# Charge, strand edges and a leucine patch: a nanobody on a PKD domain

## The site and the starting design

The most distinctive residue of this site is an aspartate on an exposed strand, with a second aspartate two positions along. The target is a PKD domain-containing protein from an unclassified member of the Bacteroidota, and the sequence shown may be only one domain of it. The binder is a nanobody. Every structure and every binding effect described here is computed, not measured.

Target sequence: MHVTLNSLKMKKFIPVILIVSFLFVESGCKKAIDDALDCSLESILLSVDAQIDSTNQKLVHFEFINNDTEGKFTLDSEIKWDFGDGKTETSTNHKIDHTYAGPGDYDVKATYTLRKGKDSCTGPKEIPVSIH

Starting nanobody: QVQLVESGGGLVQAGGSLRLSCAASESFSYIEAVGWFRQAPGPEREFVATISLISGSTYYRNSVKGRFTISRDNAKNTVYLQMNNMKPEDTAVYYCAAQRRPTRDSPSNRIYWGQGTQVTVSS

In silico complex, binder last:
């Protein structure tokens, strides 16, 4: 139970979960998996890093990093990447490279799955990337 | 490179209270979440509490619910852990961690750790 944002009050009970903002706002932040597994506790231990290649300024090296030192949850090896340019791809070792066609601001979304026993939850991590 | 400085640790009797502080070198506008973790001799570092600096939501390990409260002071770039009704099993080195908010110029939400502060609860 806990933080029930619905009947509480604070947000004028916007039923549809709420809303808005971009999709990413409602993923892991408040209640990624109803009742089964609370991904919001573990999501602080998940990071995405994006490094623009030193010689090709349109190539980006992405890595999804699990900083969970206790090992209470397992992170699926597959990460689903939406690179914000209309292209998507699934990595199998938490790393992936992507070359953008041109300059622009791109909103990247990496969708992960955490598991604990029979329970699982999914959520995104979002990273803005600028290609110059 | 967010630098985090913990303070407020020390020795306390069982049933007592301490307040830990975690001061960040950057404004909270660049940090999306702060958490407290602890490590007793032997076991690995374990989660204690987190606060989202975006939504204000807080989350706690079950064994500390009702006794510990995480809060923030945005003006001081500081997060607090108020620990009440402390027990010998709360003895540990307490670490804060901050997850940086990614920006165009730094597209990474890396986690930064403080150096730790010792908390000892005598029975």

Numbering runs sequentially along each chain. The aspartates are target Asp105 and Asp107. Beside them runs the strand Ile127 to Ser130, and next to that the strand Leu46 to Ala50. A greasy patch, Leu41, Ile44 and Leu45, lies at the end of a helix. In the starting model, CDR3 of the nanobody crosses the strands, while CDR1, CDR2 and part of the framework face the patch. This design is the first baseline.

## The CDR2 edge and the acidic strand

The first mutant combines Tyr59His in CDR2 with Arg104Lys in CDR3. Tyr59 rests against target Ser40 and Leu41; Arg104 forms a salt bridge with target Asp105 and also touches Ser130. The pair is predicted to be tolerated, with no real change, and the baseline stays. His59 keeps both of the tyrosine's contacts, and Lys104 keeps the salt bridge while adding contact with Pro128. Conserving the positive charge probably matters most here.

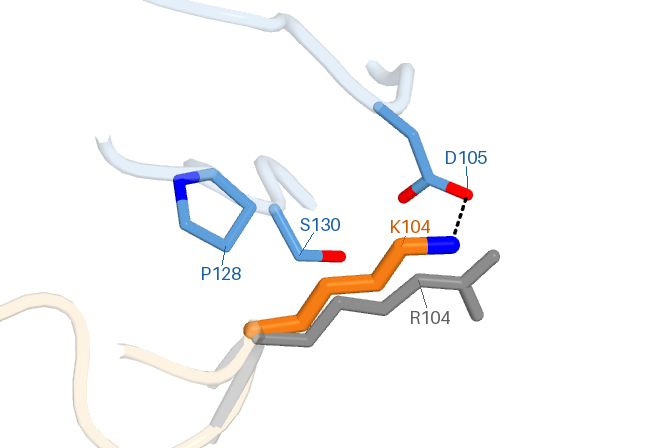
Close-up of Arg104Lys, with the old side chain in gray, the new one in orange and target residues Asp105, Pro128 and Ser130 in blue. The close-ups each come from a single predicted structure, whose polar contacts are dashed; the description keeps to bonds found in a majority of the models.

Next, Arg104His is made alone on the same baseline, again replacing the residue paired with Asp105. This substitution, too, is predicted to be neutral, and it is not carried forward. The binder settles slightly differently, and His104 loses the salt bridge but touches Asp105, Pro128, Val129 and Ser130. The wider contact of its ring may offset the lost charge pairing.

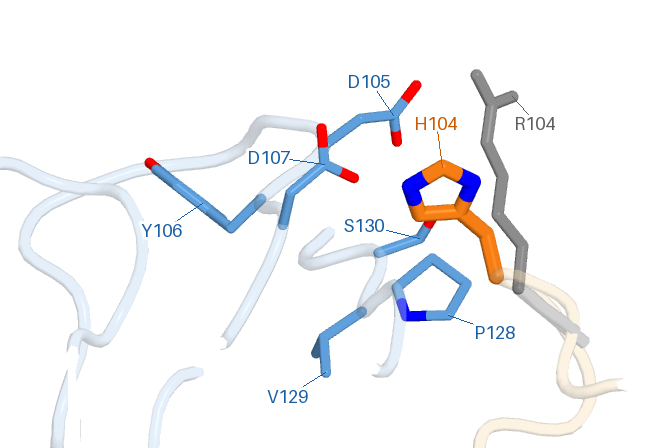
Close-up of Arg104His with target residues Asp105, Tyr106, Asp107, Pro128, Val129 and Ser130.

Tyr59Asp puts an acid where the tyrosine touches Ser40 and Leu41. The mutant is predicted to be tolerated, and the baseline is unchanged. Asp59 hydrogen-bonds to Ser40 but sits near target Asp38, which carries the same charge. The new hydrogen bond may balance that repulsion, although the contacts do not explain why losses elsewhere, including those of Thr50 and Gln99 to Ile44, cost so little.

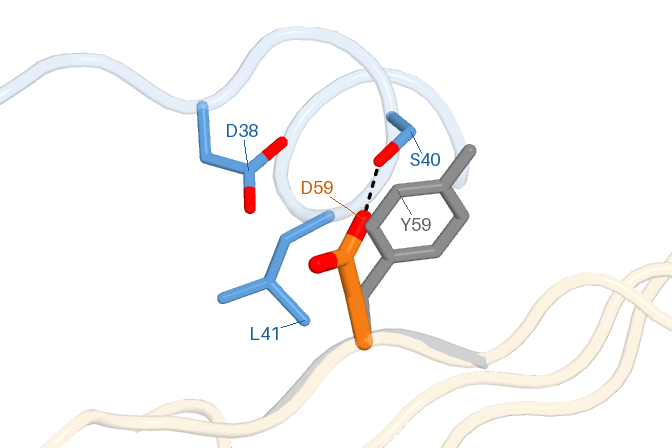
Close-up of Tyr59Asp with target residues Asp38, Ser40 and Leu41, the old binder laid onto the new pose.

## The CDR3 strand beside Ser47 to Ala50

Asn109Pro and Ile111Val come together. The backbone of Asn109 hydrogen-bonds to target Ser47 and pairs with the backbone of Val48, while its side chain also bonds to Val48's backbone. Ile111 lies against Leu45 and Asn67. The double mutant is predicted to be damaging, and the baseline stands. The model places neither new side chain reliably, so no new contacts can be read. Proline is poorly suited to backbone pairing and lacks asparagine's amide, a likely contributor, but the two effects are not separated.

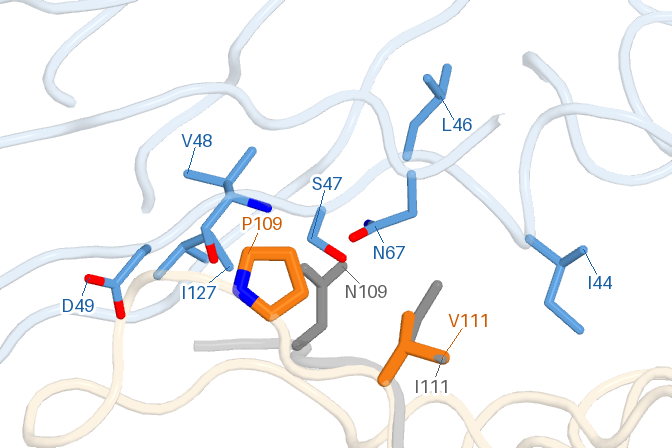
Close-up of Asn109Pro and Ile111Val with target residues Ile44, Leu46, Ser47, Val48, Asp49, Asn67 and Ile127, the variant laid onto the earlier design's pose.

Ser108Thr alters the neighboring position, where the serine hydrogen-bonds to target Asp49 and rests against it. The prediction is again tolerance, with no gain to carry forward. Thr108 still touches Asp49, but its hydrogen bond now goes to the backbone of Val48. Threonine retains a hydroxyl and adds little bulk, which plausibly explains the neutral result.

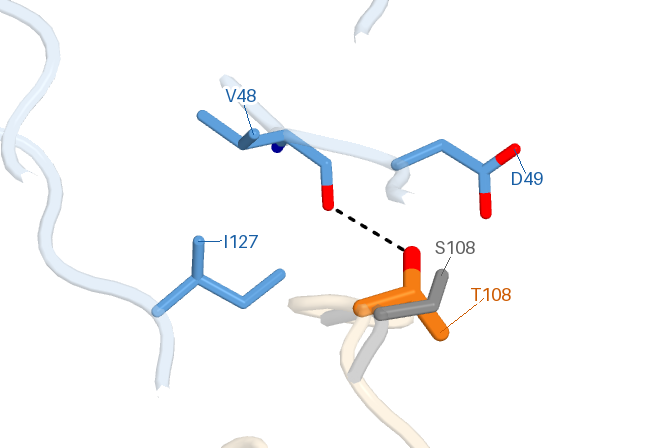
Close-up of Ser108Thr with target residues Val48, Asp49 and Ile127.

## CDR3 from Pro128 to Glu63

Pro102Met and Ser106Tyr are introduced together. Pro102 lies against target Ile127 and Pro128; Ser106 has no lasting contact with the target. This mutant is predicted to be advantageous and becomes the new baseline. Met102 keeps both contacts and reaches Val48, while Tyr106 still touches nothing consistently. In a shifted pose, Arg110 gains a salt bridge with Glu63 and contact with Ile65, although Gln99 loses contacts with Ile44 and Leu46. Methionine's longer nonpolar chain may help, but the pair shares the credit.

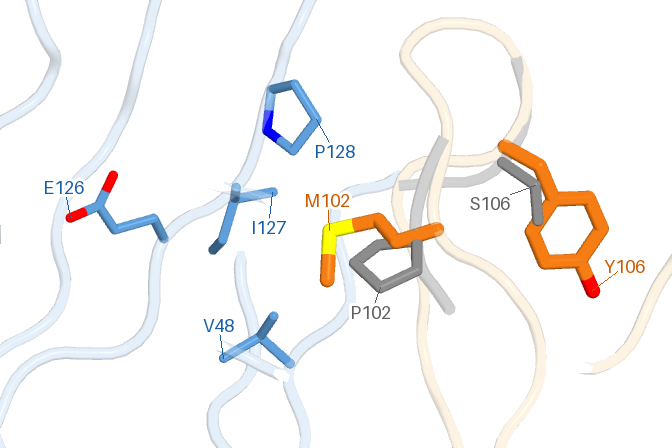
Close-up of Pro102Met and Ser106Tyr with target residues Val48, Glu126, Ile127 and Pro128.

On this baseline, Ser108His replaces the serine that bonds to and rests against Asp49. The substitution is predicted to be damaging, so the baseline holds. His108 keeps a hydrogen bond to Asp49 but not the close packing. The pose moves, Met102 leaves Val48, and Arg110 loses its salt bridges with Asp49 and Glu63; a few contacts gained elsewhere do not compensate. Histidine's greater size is the likely problem.

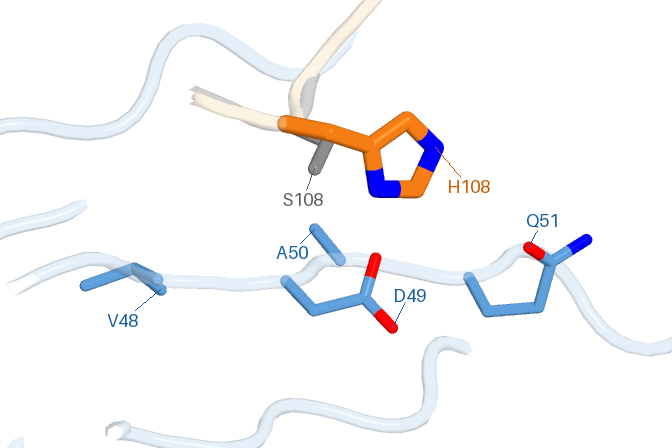
Close-up of Ser108His with target residues Val48, Asp49, Ala50 and Gln51.

Arg104Gln returns to the acidic strand. In the current baseline, Arg104 makes a salt bridge with target Asp107, hydrogen-bonds to the backbones of Tyr106 and Val129, and touches Asp105 and Pro128. The change is predicted to be severely damaging, and the arginine is retained. Gln104 has no dependable position in the model. Glutamine is polar but uncharged, so it cannot replace the salt bridge.

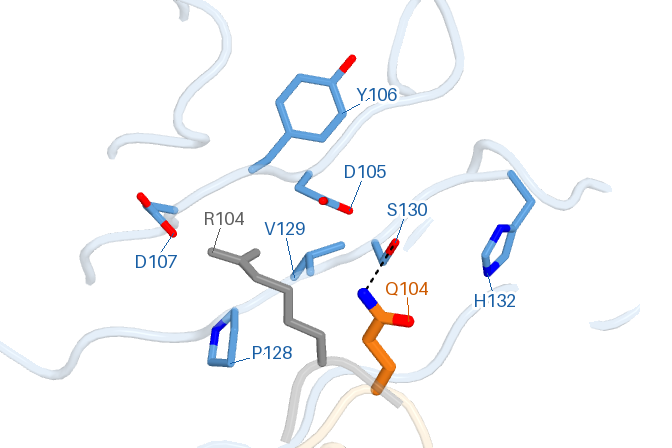
Close-up of Arg104Gln with target residues Asp105, Tyr106, Asp107, Pro128, Val129, Ser130 and His132.

Asn109Phe and Arg110His alter two adjacent residues. Asn109 pairs with Val48 and touches Ser47, while Arg110 forms salt bridges with Asp49 and Glu63 and lies on Ile65. Together, the substitutions are predicted to be severely damaging; neither is kept. No trustworthy placement emerges for either side chain. Phenylalanine cannot supply asparagine's side-chain hydrogen bond, which may contribute, but the share of each change is unknown.

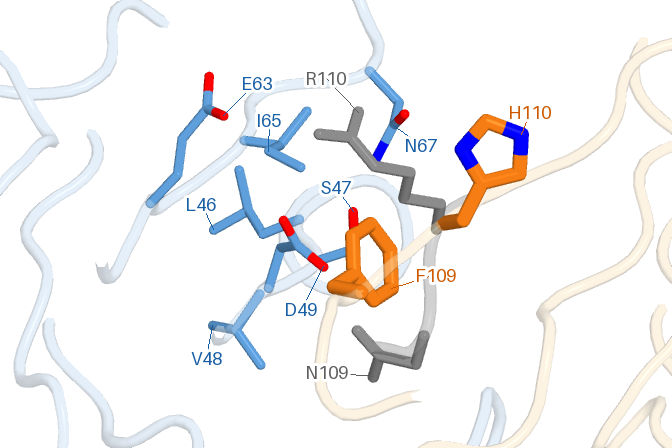
Close-up of Asn109Phe and Arg110His with target residues Leu46, Ser47, Val48, Asp49, Glu63, Ile65 and Asn67, the variant laid onto the earlier design's pose.

## CDR2 and CDR1 over the helix

Ile54Val and Tyr59Ile both fall in CDR2. Ile54 makes no lasting contact with the target, whereas Tyr59 now lies against Leu23 and Leu41. The double mutant is predicted to be tolerated, leaving the baseline as it was. The pose moves and neither new side chain holds a stable contact. The contacts offer no clear reason why losing the tyrosine's packing has so little effect.

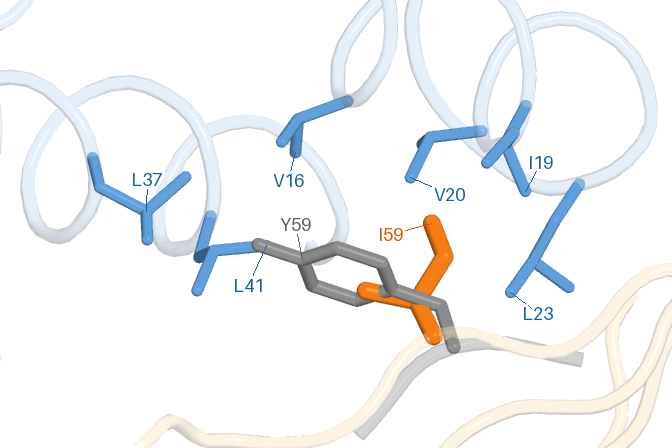
Close-up of Tyr59Ile with target residues Val16, Ile19, Val20, Leu23, Leu37 and Leu41.

Gly35Leu gives CDR1 a side chain at a position with no lasting target contact. This single substitution is predicted to be strongly advantageous, and it defines the next baseline. Leu35 only grazes Leu45, but in the shifted pose Gln99 gains a hydrogen bond to Ser47 and Arg104 touches Ser130, while Ile111 leaves Leu45. A nonpolar side chain suits this greasy patch, though the direct contact seems too small to explain the whole gain.

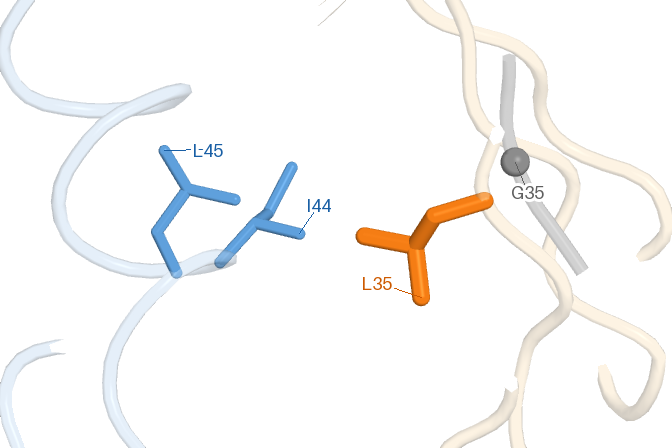
Close-up of Gly35Leu with target residues Ile44 and Leu45.

## The start and end of CDR3

Gln99Tyr is paired with Ser108His. The side chain of Gln99 hydrogen-bonds to the backbone of Ile44 and to Ser47; Ser108 again bonds to and rests against Asp49. The mutant is predicted to be severely damaging, and the baseline remains. Neither replacement can be placed with confidence. Both new side chains are bulkier, so crowding is a reasonable suspicion, but this pair does not isolate the effect of Gln99Tyr.

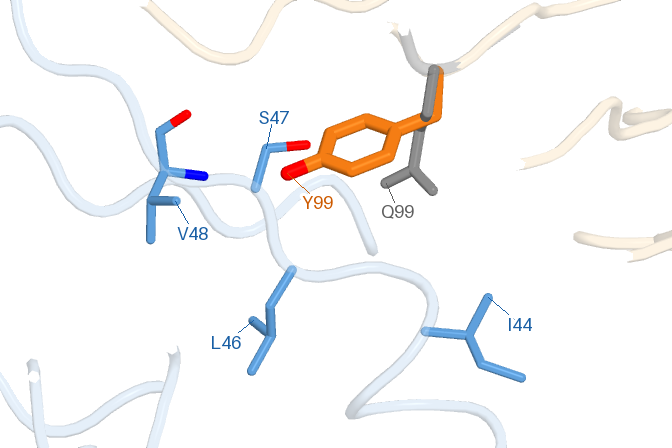
Close-up of Gln99Tyr with target residues Ile44, Leu46, Ser47 and Val48, the variant laid onto the earlier design's pose.

Tyr59Leu and Ile111Tyr follow. Tyr59 now touches Leu37, Ser40, Leu41 and Ile44, while Ile111 touches Asn67. The combination is predicted to be advantageous and is carried forward. Leu59 keeps only Leu41, but the side chain of Tyr111 hydrogen-bonds to the backbone of Ile44 and still touches Asn67. Leu35 also reaches Ile44, while some framework contacts disappear. Tyrosine's hydroxyl offers a polar link that isoleucine cannot, a possible reason for the gain, though the pair is not separated.

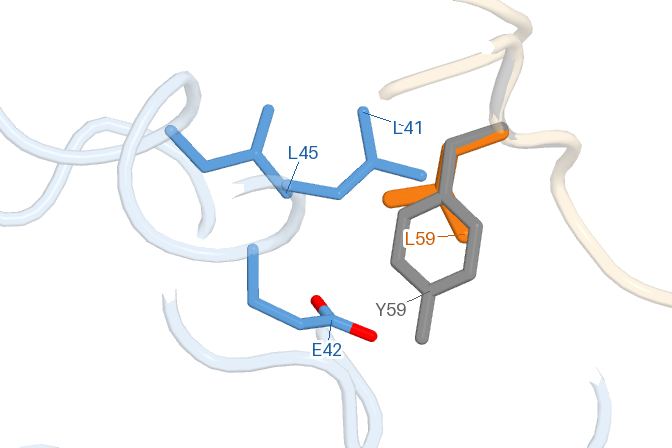
Close-up of Tyr59Leu with target residues Leu41, Glu42 and Leu45, the old binder laid onto the new pose.

## Where CDR3 crosses the strands

Thr58Val is joined with Pro107Trp. Thr58 brushes Leu41, whereas Pro107 pairs backbone to backbone with Ala50 and lies against it. The prediction is severe damage, so the baseline keeps both original residues. Val58 still brushes Leu41, but Trp107 loses Ala50 and only skims Pro128. Gln99 also loses its hydrogen bonds to Leu46 and Ser47, despite new contacts around Lys72 and Glu70. Tryptophan is probably too large for the place beside Ala50.

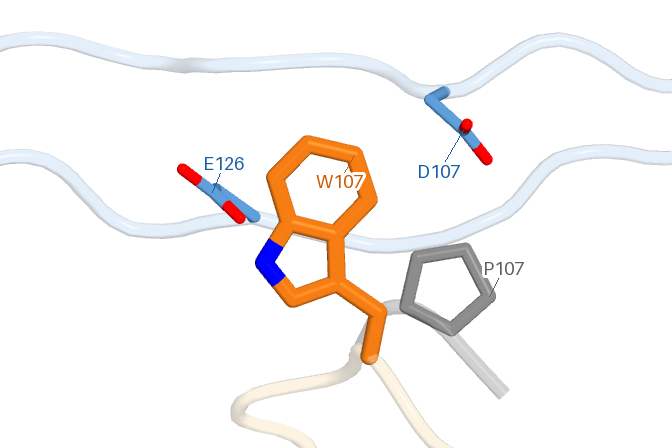
Close-up of Pro107Trp with target residues Asp107 and Glu126, the old binder laid onto the new pose.

Gln99His and Arg104Trp change two anchors. Gln99 bonds to the backbone of Leu46 and to Ser47; Arg104 makes salt bridges with Asp105 and Asp107, bonds to the backbones of Tyr106 and Val129, and touches Pro128 and Ser130. The double mutant is predicted to be severely damaging and is not adopted. Neither new side chain has a reliable position. Tryptophan cannot supply arginine's charge, a likely factor, but the two changes remain entangled.

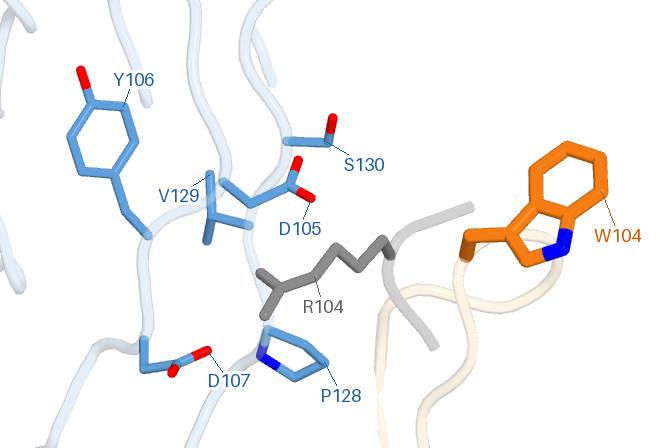
Close-up of Arg104Trp with target residues Asp105, Tyr106, Asp107, Pro128, Val129 and Ser130, the variant laid onto the earlier design's pose.

The overall best design is therefore the baseline carrying Gly35Leu, Tyr59Leu, Pro102Met, Ser106Tyr and Ile111Tyr. It is predicted to bind far better than the starting nanobody, through a confidently modelled interface.

Final nanobody: QVQLVESGGGLVQAGGSLRLSCAASESFSYIEAVLWFRQAPGPEREFVATISLISGSTLYRNSVKGRFTISRDNAKNTVYLQMNNMKPEDTAVYYCAAQRRMTRDYPSNRYYWGQGTQVTVSS

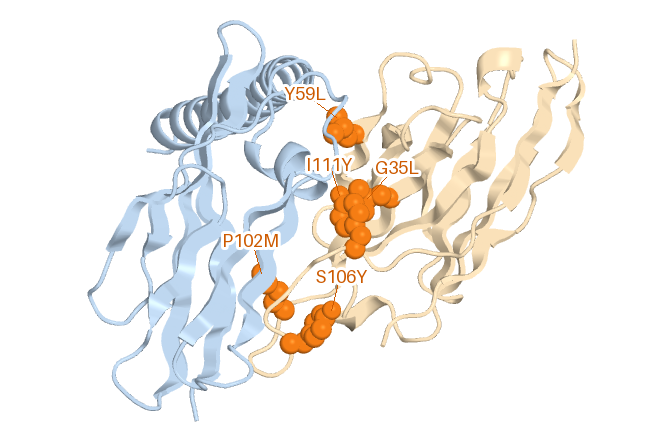
The whole final complex, with the target in pale blue, the binder in pale orange and the side chains that differ from the start as orange spheres.

## What this target wants from a binder

The predictions favor a positive charge at binder position 104, facing target Asp105 and Asp107. Arginine makes the fullest set of contacts. Lysine, tested with a second change, and histidine are tolerated in the starting design; glutamine is severely damaging in a later one.

Along the strand from Leu46 to Ala50, the predictions favor a close, well-paired CDR3. Position 108 suits a small hydroxyl side chain: serine and threonine serve, while histidine is damaging. Asn109 and Pro107 are best kept, since proline or phenylalanine at 109 and tryptophan at 107 appear only in damaging pairs. The same caution covers Gln99, whose tyrosine and histidine replacements are never tested alone, and Arg110, which bridges Asp49 and Glu63.

Around Leu41, Ile44 and Leu45, nonpolar surface is favored. Leucine at 35 has the clearest support, because it is tested alone. Position 59 is permissive, and leucine there is favored only alongside tyrosine at 111. Methionine at 102 suits the surface formed by Val48 and Pro128, but its benefit cannot be separated from that of tyrosine at 106.

What to avoid is bulk against the paired strands and loss of charge opposite the aspartates. One feature remains unresolved: binder Glu44 and Glu46 lie near target Glu70, a like-charge arrangement that no substitution here tests.